Mutating a minibinder against a bacterial anti-sigma factor antagonist

The target was a bacterial anti-sigma factor antagonist.

Target sequence: MQVQESKKGTVLVVAPRGRLDASTAGEFQRRLSASIDGGETRILLDFSDLTNISSAGLRTLLAAAKRLQGRNGQFAICGLRENVASAFKRSGFHEIIKIFPDESAALASYI

Starting binder sequence: SPSRREQIRAVRRTQRYIREFRRARRRGYTRAIRRVERILERLLDRLDRFAEREGLTLNEIFAQ

In silico complex, binder last:
């Protein structure tokens, strides 16, 4: 899984491409954990190039949210494609992770 | 079928525990947050194994 990272002010923007499933979730979780442990407390996941997410993928998001909560951090997602957005809605995950239509909207929400 | 019934029950439990996680996090209940998170991890892993076995997408799992 290819992952692009950039900083926008104090926010680390992490943009995976492809699938977030059982085969990729472990590496993605380790990457996020390393960034958080290294001091990043404001993370935006740009899922505009994410084509699919599984339950294993949702688990990695839960782990990241938990890790950031312990550090008073902020965690949001933007740019969900329709099929991924539907999965979030059907599972109820949209109730525990903030979701924005695009990067601009999400970045405006960070203090 | 027992498999379908088990899937529906696991899906409903997952949705319920997601709401409990949100509630516990809003209230700052640290022990409840940890307990619910562990339960969710197990449920999501179970749903992932079921989806793989049945050839189902996440949308299809939660559409039940």
């Amino acid at each position: 899984m290819q992952v692009q990272e950039s900083k926008k002010g104090t926010v680390l923007v992490v943009a995976p491409r492809g699938r977030l499933d059982a085969s990729t979730a472990g590496e993605f979780q380790r990457r996020l954990s390393a960034s958080i442990d290294g001091g990043e407390t404001r993370i935006l996941l740009d899922f505009s190039d994410l084509t699919n997410i599984s339950s294993a993928g949702l688990r990695t998001l839960l782990a990241a949210a938990k890790r950031l909560q312990g550090r008073n951090g902020q965690f949001a997602i933007c740019g969900l494609r329709e099929n991924v957005a539907s999965a979030f809605k059907r599972s109820g995950f949209h109730e525990i992770i903030k979701i924005f239509p695009d990067e601009s909207a999400a970045l405006a929400s960070y203090i | 079928s027992p498999s379908r019934r088990e899937q529906i029950r696991a899906v409903r439990r997952t949705q319920r525990y997601i709401r409990e996680f949100r509630r516990a996090r809003r209230r700052g209940y640290t022990r409840a947050i940890r307990r619910v998170e562990r339960i969710l991890e197990r449920l999501l892993d179970r749903l992932d194994r079921f989806a793989e076995r049945e050839g189902l997408t996440l949308n299809e799992i939660f559409a039940q």

All structures and outcomes here are computed predictions, with no measured affinities behind them.

The first mutant, E37L, was expected to be a much stronger binder than the starting design, and it became the incumbent. In the binder's second helix, E37 had formed a salt bridge with target K66. Leucine gave up that bridge but still rested against the lysine, whose long hydrocarbon stem may suit a nonpolar partner. Other contacts also changed: binder I33 reached target Q69 and binder E41 reached target L62, while binder Q15 let go of target R90 and S91. The gain may therefore reflect a better overall seating.

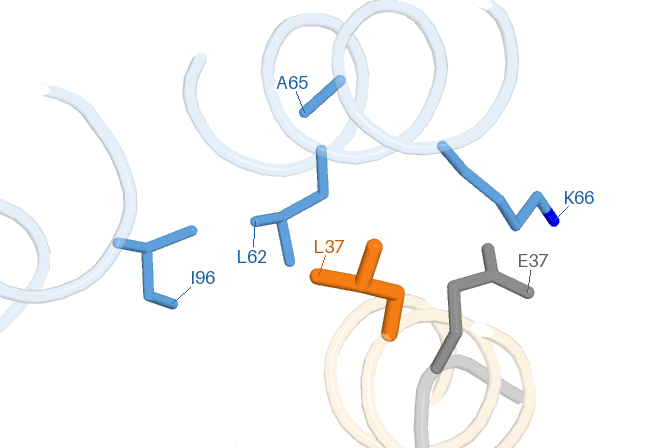
E37L beside target L62, A65, K66 and I96, with the old side chain in gray, the new one in orange and target residues in blue. Throughout, dashed lines are the polar contacts of just the one model drawn; the text counts only contacts that most of the models share.

T30V+L37R was expected to bind more weakly than the incumbent and was dropped. Valine lost the faint contact that binder T30 had with target Q69, and arginine put a positive charge beside target K66. The new contacts of binder I33 and E41 also disappeared. Repulsion from the lysine is a plausible cause, although neither mutation was tested alone.

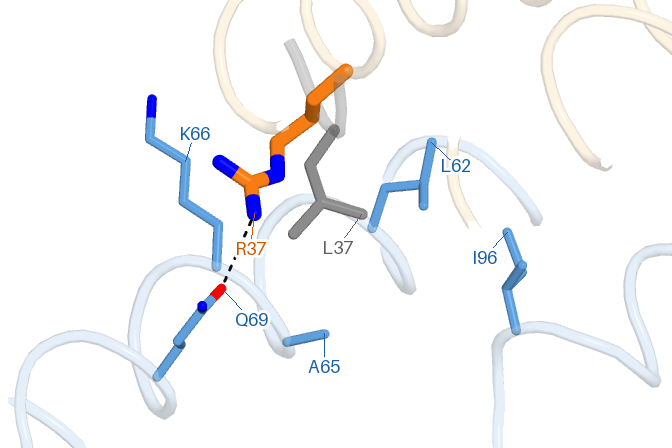
L37R with target L62, A65, K66, Q69 and I96.

For R34G+E41L, the prediction was binding of about the same strength, so the incumbent stayed. Binder R34 had lain against target K66, which glycine only grazed. Leucine at binder position 41 kept contact with target L62 and A63, left R59, and replaced a salt bridge to K66 with nonpolar contact. Either both changes mattered little or their effects cancelled.

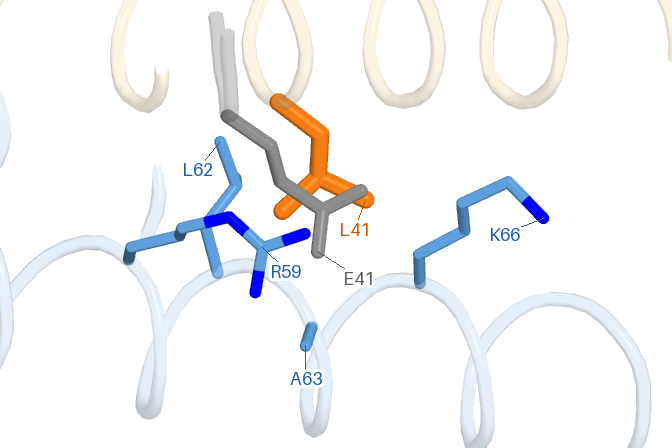
E41L with target R59, L62, A63 and K66.

Y29D left the expected binding essentially unchanged and was not kept. This binder position lies in a loop, where neither tyrosine nor aspartate made lasting contact with the target. That probably explains why such a sharp change in chemistry counted for so little.

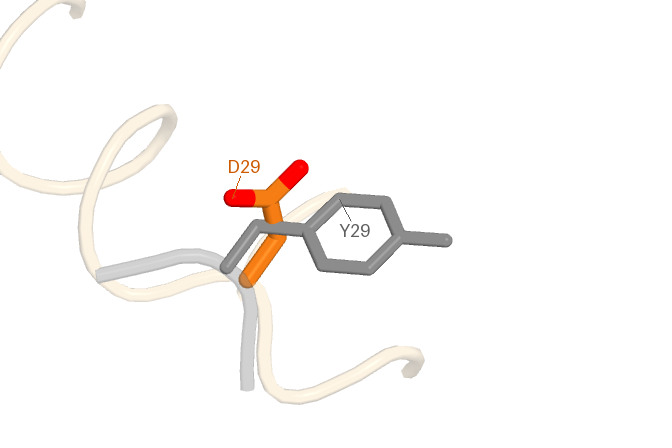
Y29D, with no target residue near enough to be drawn.

E41M+D48Q was expected to be a stronger binder and took over as the incumbent, which now carried E37L+E41M+D48Q. Methionine lost the glutamate's salt bridge to target K66 but still covered target R59, L62 and A63, a largely nonpolar surface suited to a flexible, greasy side chain. Farther along the second helix, glutamine kept the aspartate's hydrogen bonds to target S54 and the A56 backbone, and added one to the S55 backbone. Binder T14 and I18 also came against target F93. Both mutations make chemical sense, but the credit cannot be divided between them.

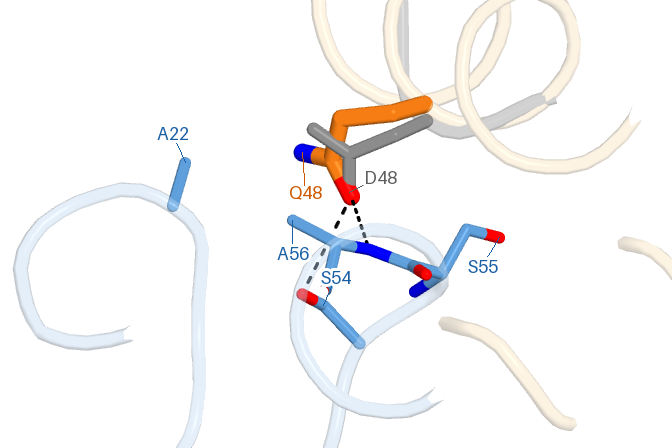
D48Q with target A22, S54, S55 and A56.

A much weaker binder was expected from R22M+F62L, which was discarded. In the first helix, methionine touched target E95 and I96 but could not replace the salt bridge from binder R22 to E95. In the third helix, binder F62 had lain against target R90 and S91, whereas the smaller leucine met A87 and S91 and left the arginine. Binder contacts with target Q69 were lost too. Either mutation could have contributed.

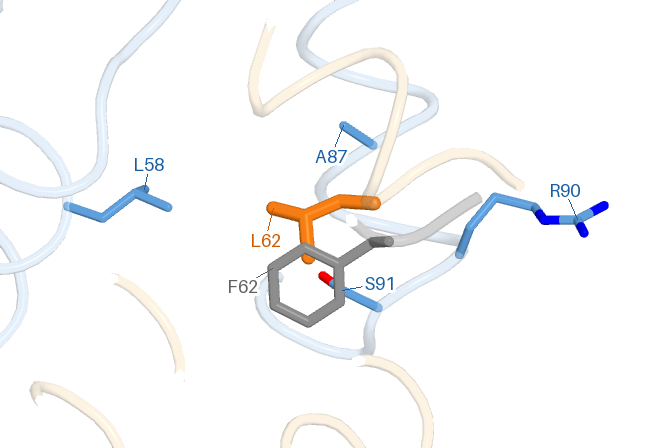
F62L with target L58, A87, R90 and S91.

I33M+A51S was expected to bind about as well as the incumbent and did not replace it. Methionine leaned on target Q69 just as isoleucine had, and binder position 51 had no persistent target contact as either alanine or serine. Both second-helix positions thus kept their roles.

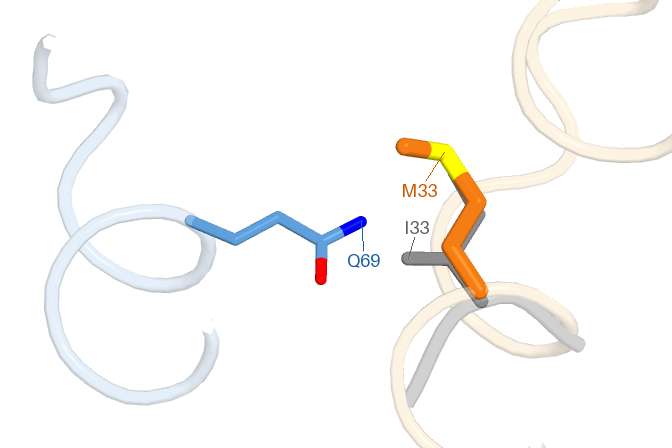
I33M beside target Q69.

L58I made no appreciable difference to predicted binding and was set aside. Binder L58, in the third helix, had nestled among target I53, S54, S55, L58 and A87. Isoleucine, which branches closer to the backbone, lost I53 and S55 but held the others. A similarly sized hydrophobic side chain was apparently enough here.

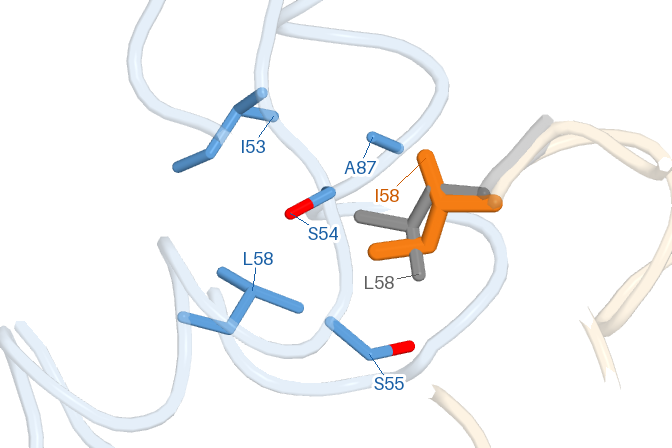
Binder mutation L58I with target I53, S54, S55, L58 and A87.

With A63G, expected binding again stayed level, and the incumbent remained. Alanine and glycine alike only brushed target R90 from near the end of the binder, so the missing methyl group had probably been doing little.

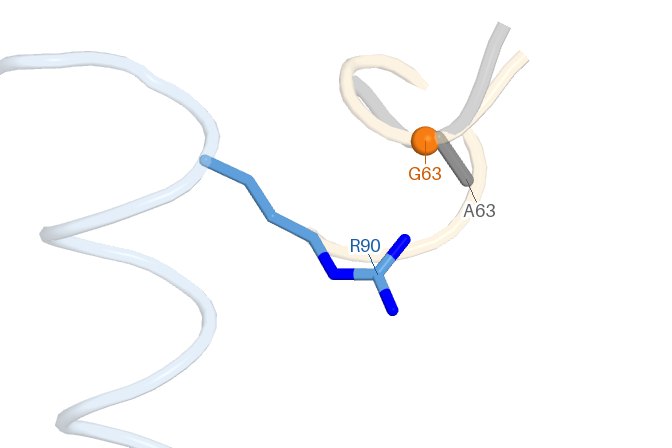
A63G beside target R90.

R22P+L40K was expected to be a far weaker binder and was rejected. Binder R22 had paired with target E95, and binder L40 had rested on target L62. The mutant could not be placed reliably on the target, so its contacts are unknown. Proline tends to disrupt a helix, and lysine would bring a charge to a hydrophobic contact, but either explanation is an inference from chemistry alone.

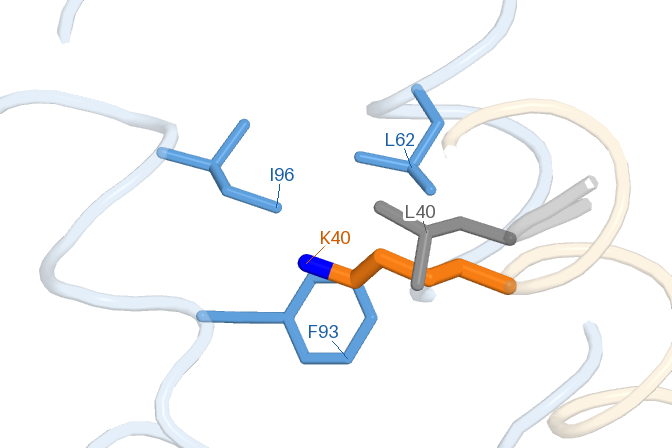
L40K laid onto the incumbent's pose, with target L62, F93 and I96.

I18V+I33M came out roughly even with the incumbent in expected binding and was not carried forward. Valine, though smaller, still reached target G92, F93, E95 and I96 from the first helix, while methionine only skimmed target Q69. Binder T14 lost its contact with target F93, without evident cost. Keeping a hydrophobic residue at binder position 18 may have preserved what mattered.

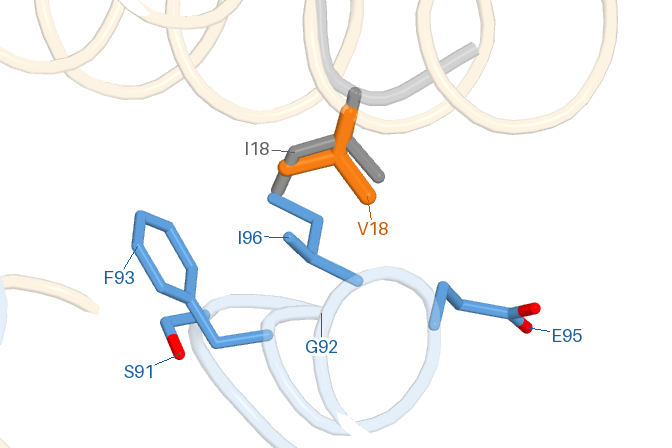
I18V with target S91, G92, F93, E95 and I96.

I33M alone was expected to be neither a stronger nor a weaker binder, and it was not adopted. Methionine took over the contact with target Q69, and binder L40 gained one with target F93. This agreed with both double mutants containing I33M, suggesting that the position accepts either side chain.

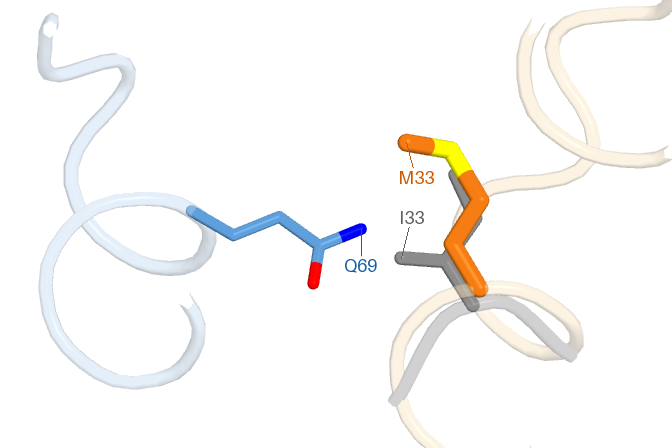
I33M on its own, next to target Q69.

L40M+L44I was expected to be a weaker binder, leaving the incumbent in place. Methionine extended the reach of binder position 40 from target L62 to F93 and I96. Binder L44, however, had touched target S55, L58, R59, L62 and F93, and isoleucine lost both target leucines. Binder T14 and I18 also left F93. A poorer fit at position 44 may have outweighed the methionine's new contacts, though the pairing leaves this uncertain.

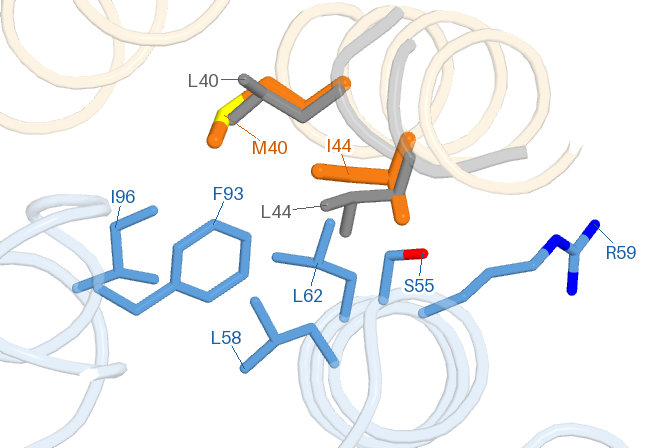
L40M+L44I with target S55, L58, R59, L62, F93 and I96.

The expectation for L37F+M41F was weaker binding, and it too was dropped. Each ring kept its predecessor's contacts and added another, binder F37 with target L62 and binder F41 with target K66. Elsewhere, binder T30 and I33 lost target Q69, and binder T14 lost target F93. Two bulky rings one helical turn apart may have disturbed the seating of the second helix.

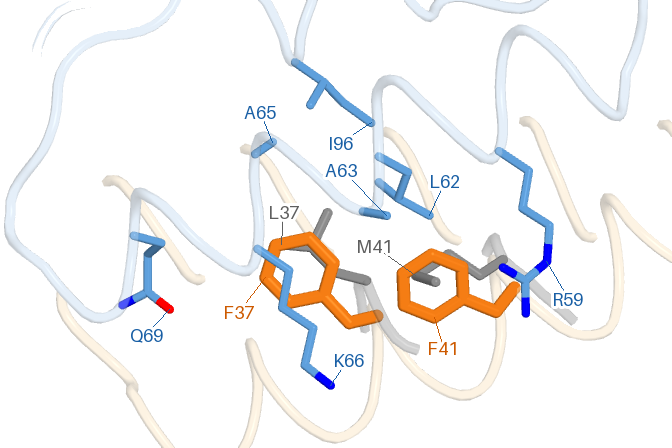
L37F+M41F with target R59, L62, A63, A65, K66, Q69 and I96.

F62L by itself was expected to be a weaker binder and was not kept. Leucine still touched target R90 and S91, and the only contact lost was between binder N59 and target S86, so the contacts explain little. A flat aromatic ring may simply lie against the arginine better than leucine can. This mutant suggests that F62L accounted for part of the larger drop predicted for R22M+F62L.

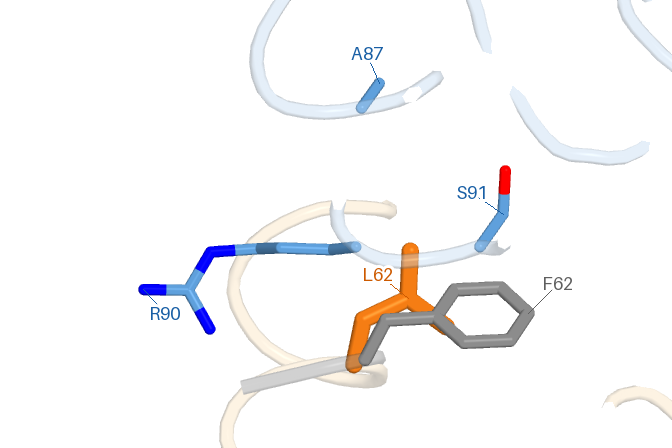
F62L with target A87, R90 and S91.

R34Q was expected to match the incumbent as a binder, more or less, and was passed over. Glutamine removed a positive charge near target K66 and made hydrogen bonds with both K66 and Q69, while the backbone of binder T30 lost its bond to Q69. The new bonds may have been worth little at this edge of the interface, where water would compete for them.

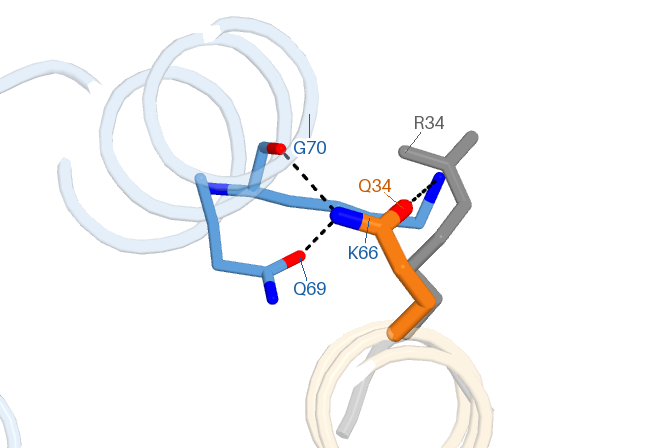
R34Q with target K66, Q69 and G70.

R38D brought no real change in expected binding strength, so the incumbent held. Binder R38 had placed a like charge against target K66, and aspartate turned this into a salt bridge. Binder R25 also gained a hydrogen bond to the backbone of target I96. The lack of benefit again suggests that polar pairing with this lysine was worth little.

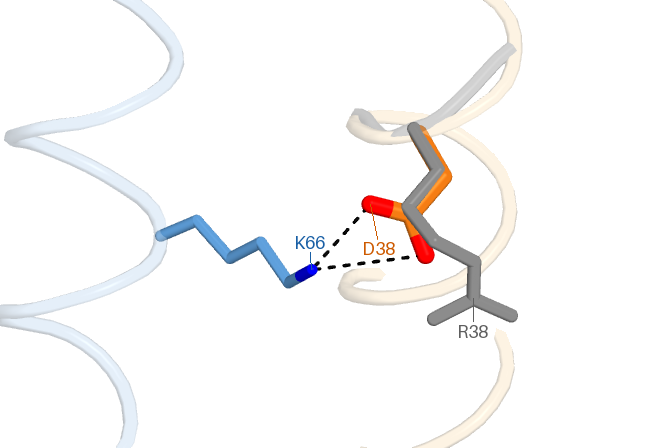
R38D beside target K66.

R34E+F62L was expected to be a much weaker binder and was discarded. Glutamate replaced the like-charge encounter with target K66 by a salt bridge, while leucine left target R90 for contact with A87 and S91. The binder shifted on the target, losing hydrogen bonds from its R25 to the target E95 backbone and from its T30 backbone to target Q69. The drop exceeded that of F62L alone, so R34E may have added to the harm in this combination despite its salt bridge.

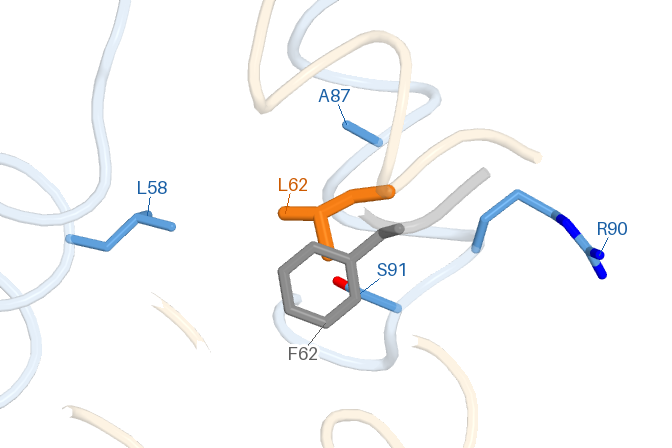
F62L in the double mutant, with target L58, A87, R90 and S91.

The best design overall was E37L+E41M+D48Q. It was expected to be a much stronger binder than the starting design, and its interface was modelled with confidence.

Final binder sequence: SPSRREQIRAVRRTQRYIREFRRARRRGYTRAIRRVLRILMRLLDRLQRFAEREGLTLNEIFAQ

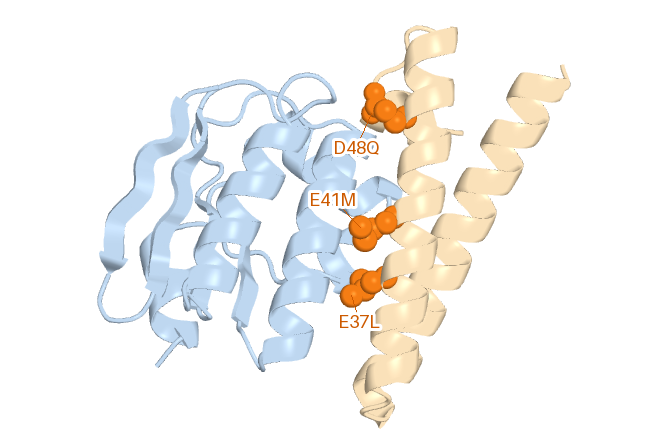
The whole final complex, with the target in pale blue, the binder in pale orange and the side chains that differ from the start as orange spheres.

For this target, the predictions favored a nonpolar face on the binder's second helix, with L37, L40, M41 and L44 covering target L58, R59, L62, A63, K66 and F93. The clearest gain came from leucine in place of glutamate at binder position 37. Beside this face, the favored design used binder Q48 to hydrogen-bond with target S54 to A56, and kept a salt bridge from binder D45 to target R59, which was never varied. On the flanks, the predictions favored an aromatic ring at binder position 62 against target R90 and S91, and accepted modest hydrophobic swaps at binder positions 18, 33 and 58. Binder R22, paired with target E95, appeared worth keeping, though it was only changed alongside other residues.

The predictions argued against leucine at binder position 62. On the less certain evidence of double mutants, they also disfavored arginine at binder position 37, lysine at 40, isoleucine at 44, proline at 22, and phenylalanines at both 37 and 41. Adding salt bridges or hydrogen bonds to target K66 brought no predicted gain, so a snug nonpolar fit appeared the better way to approach that lysine.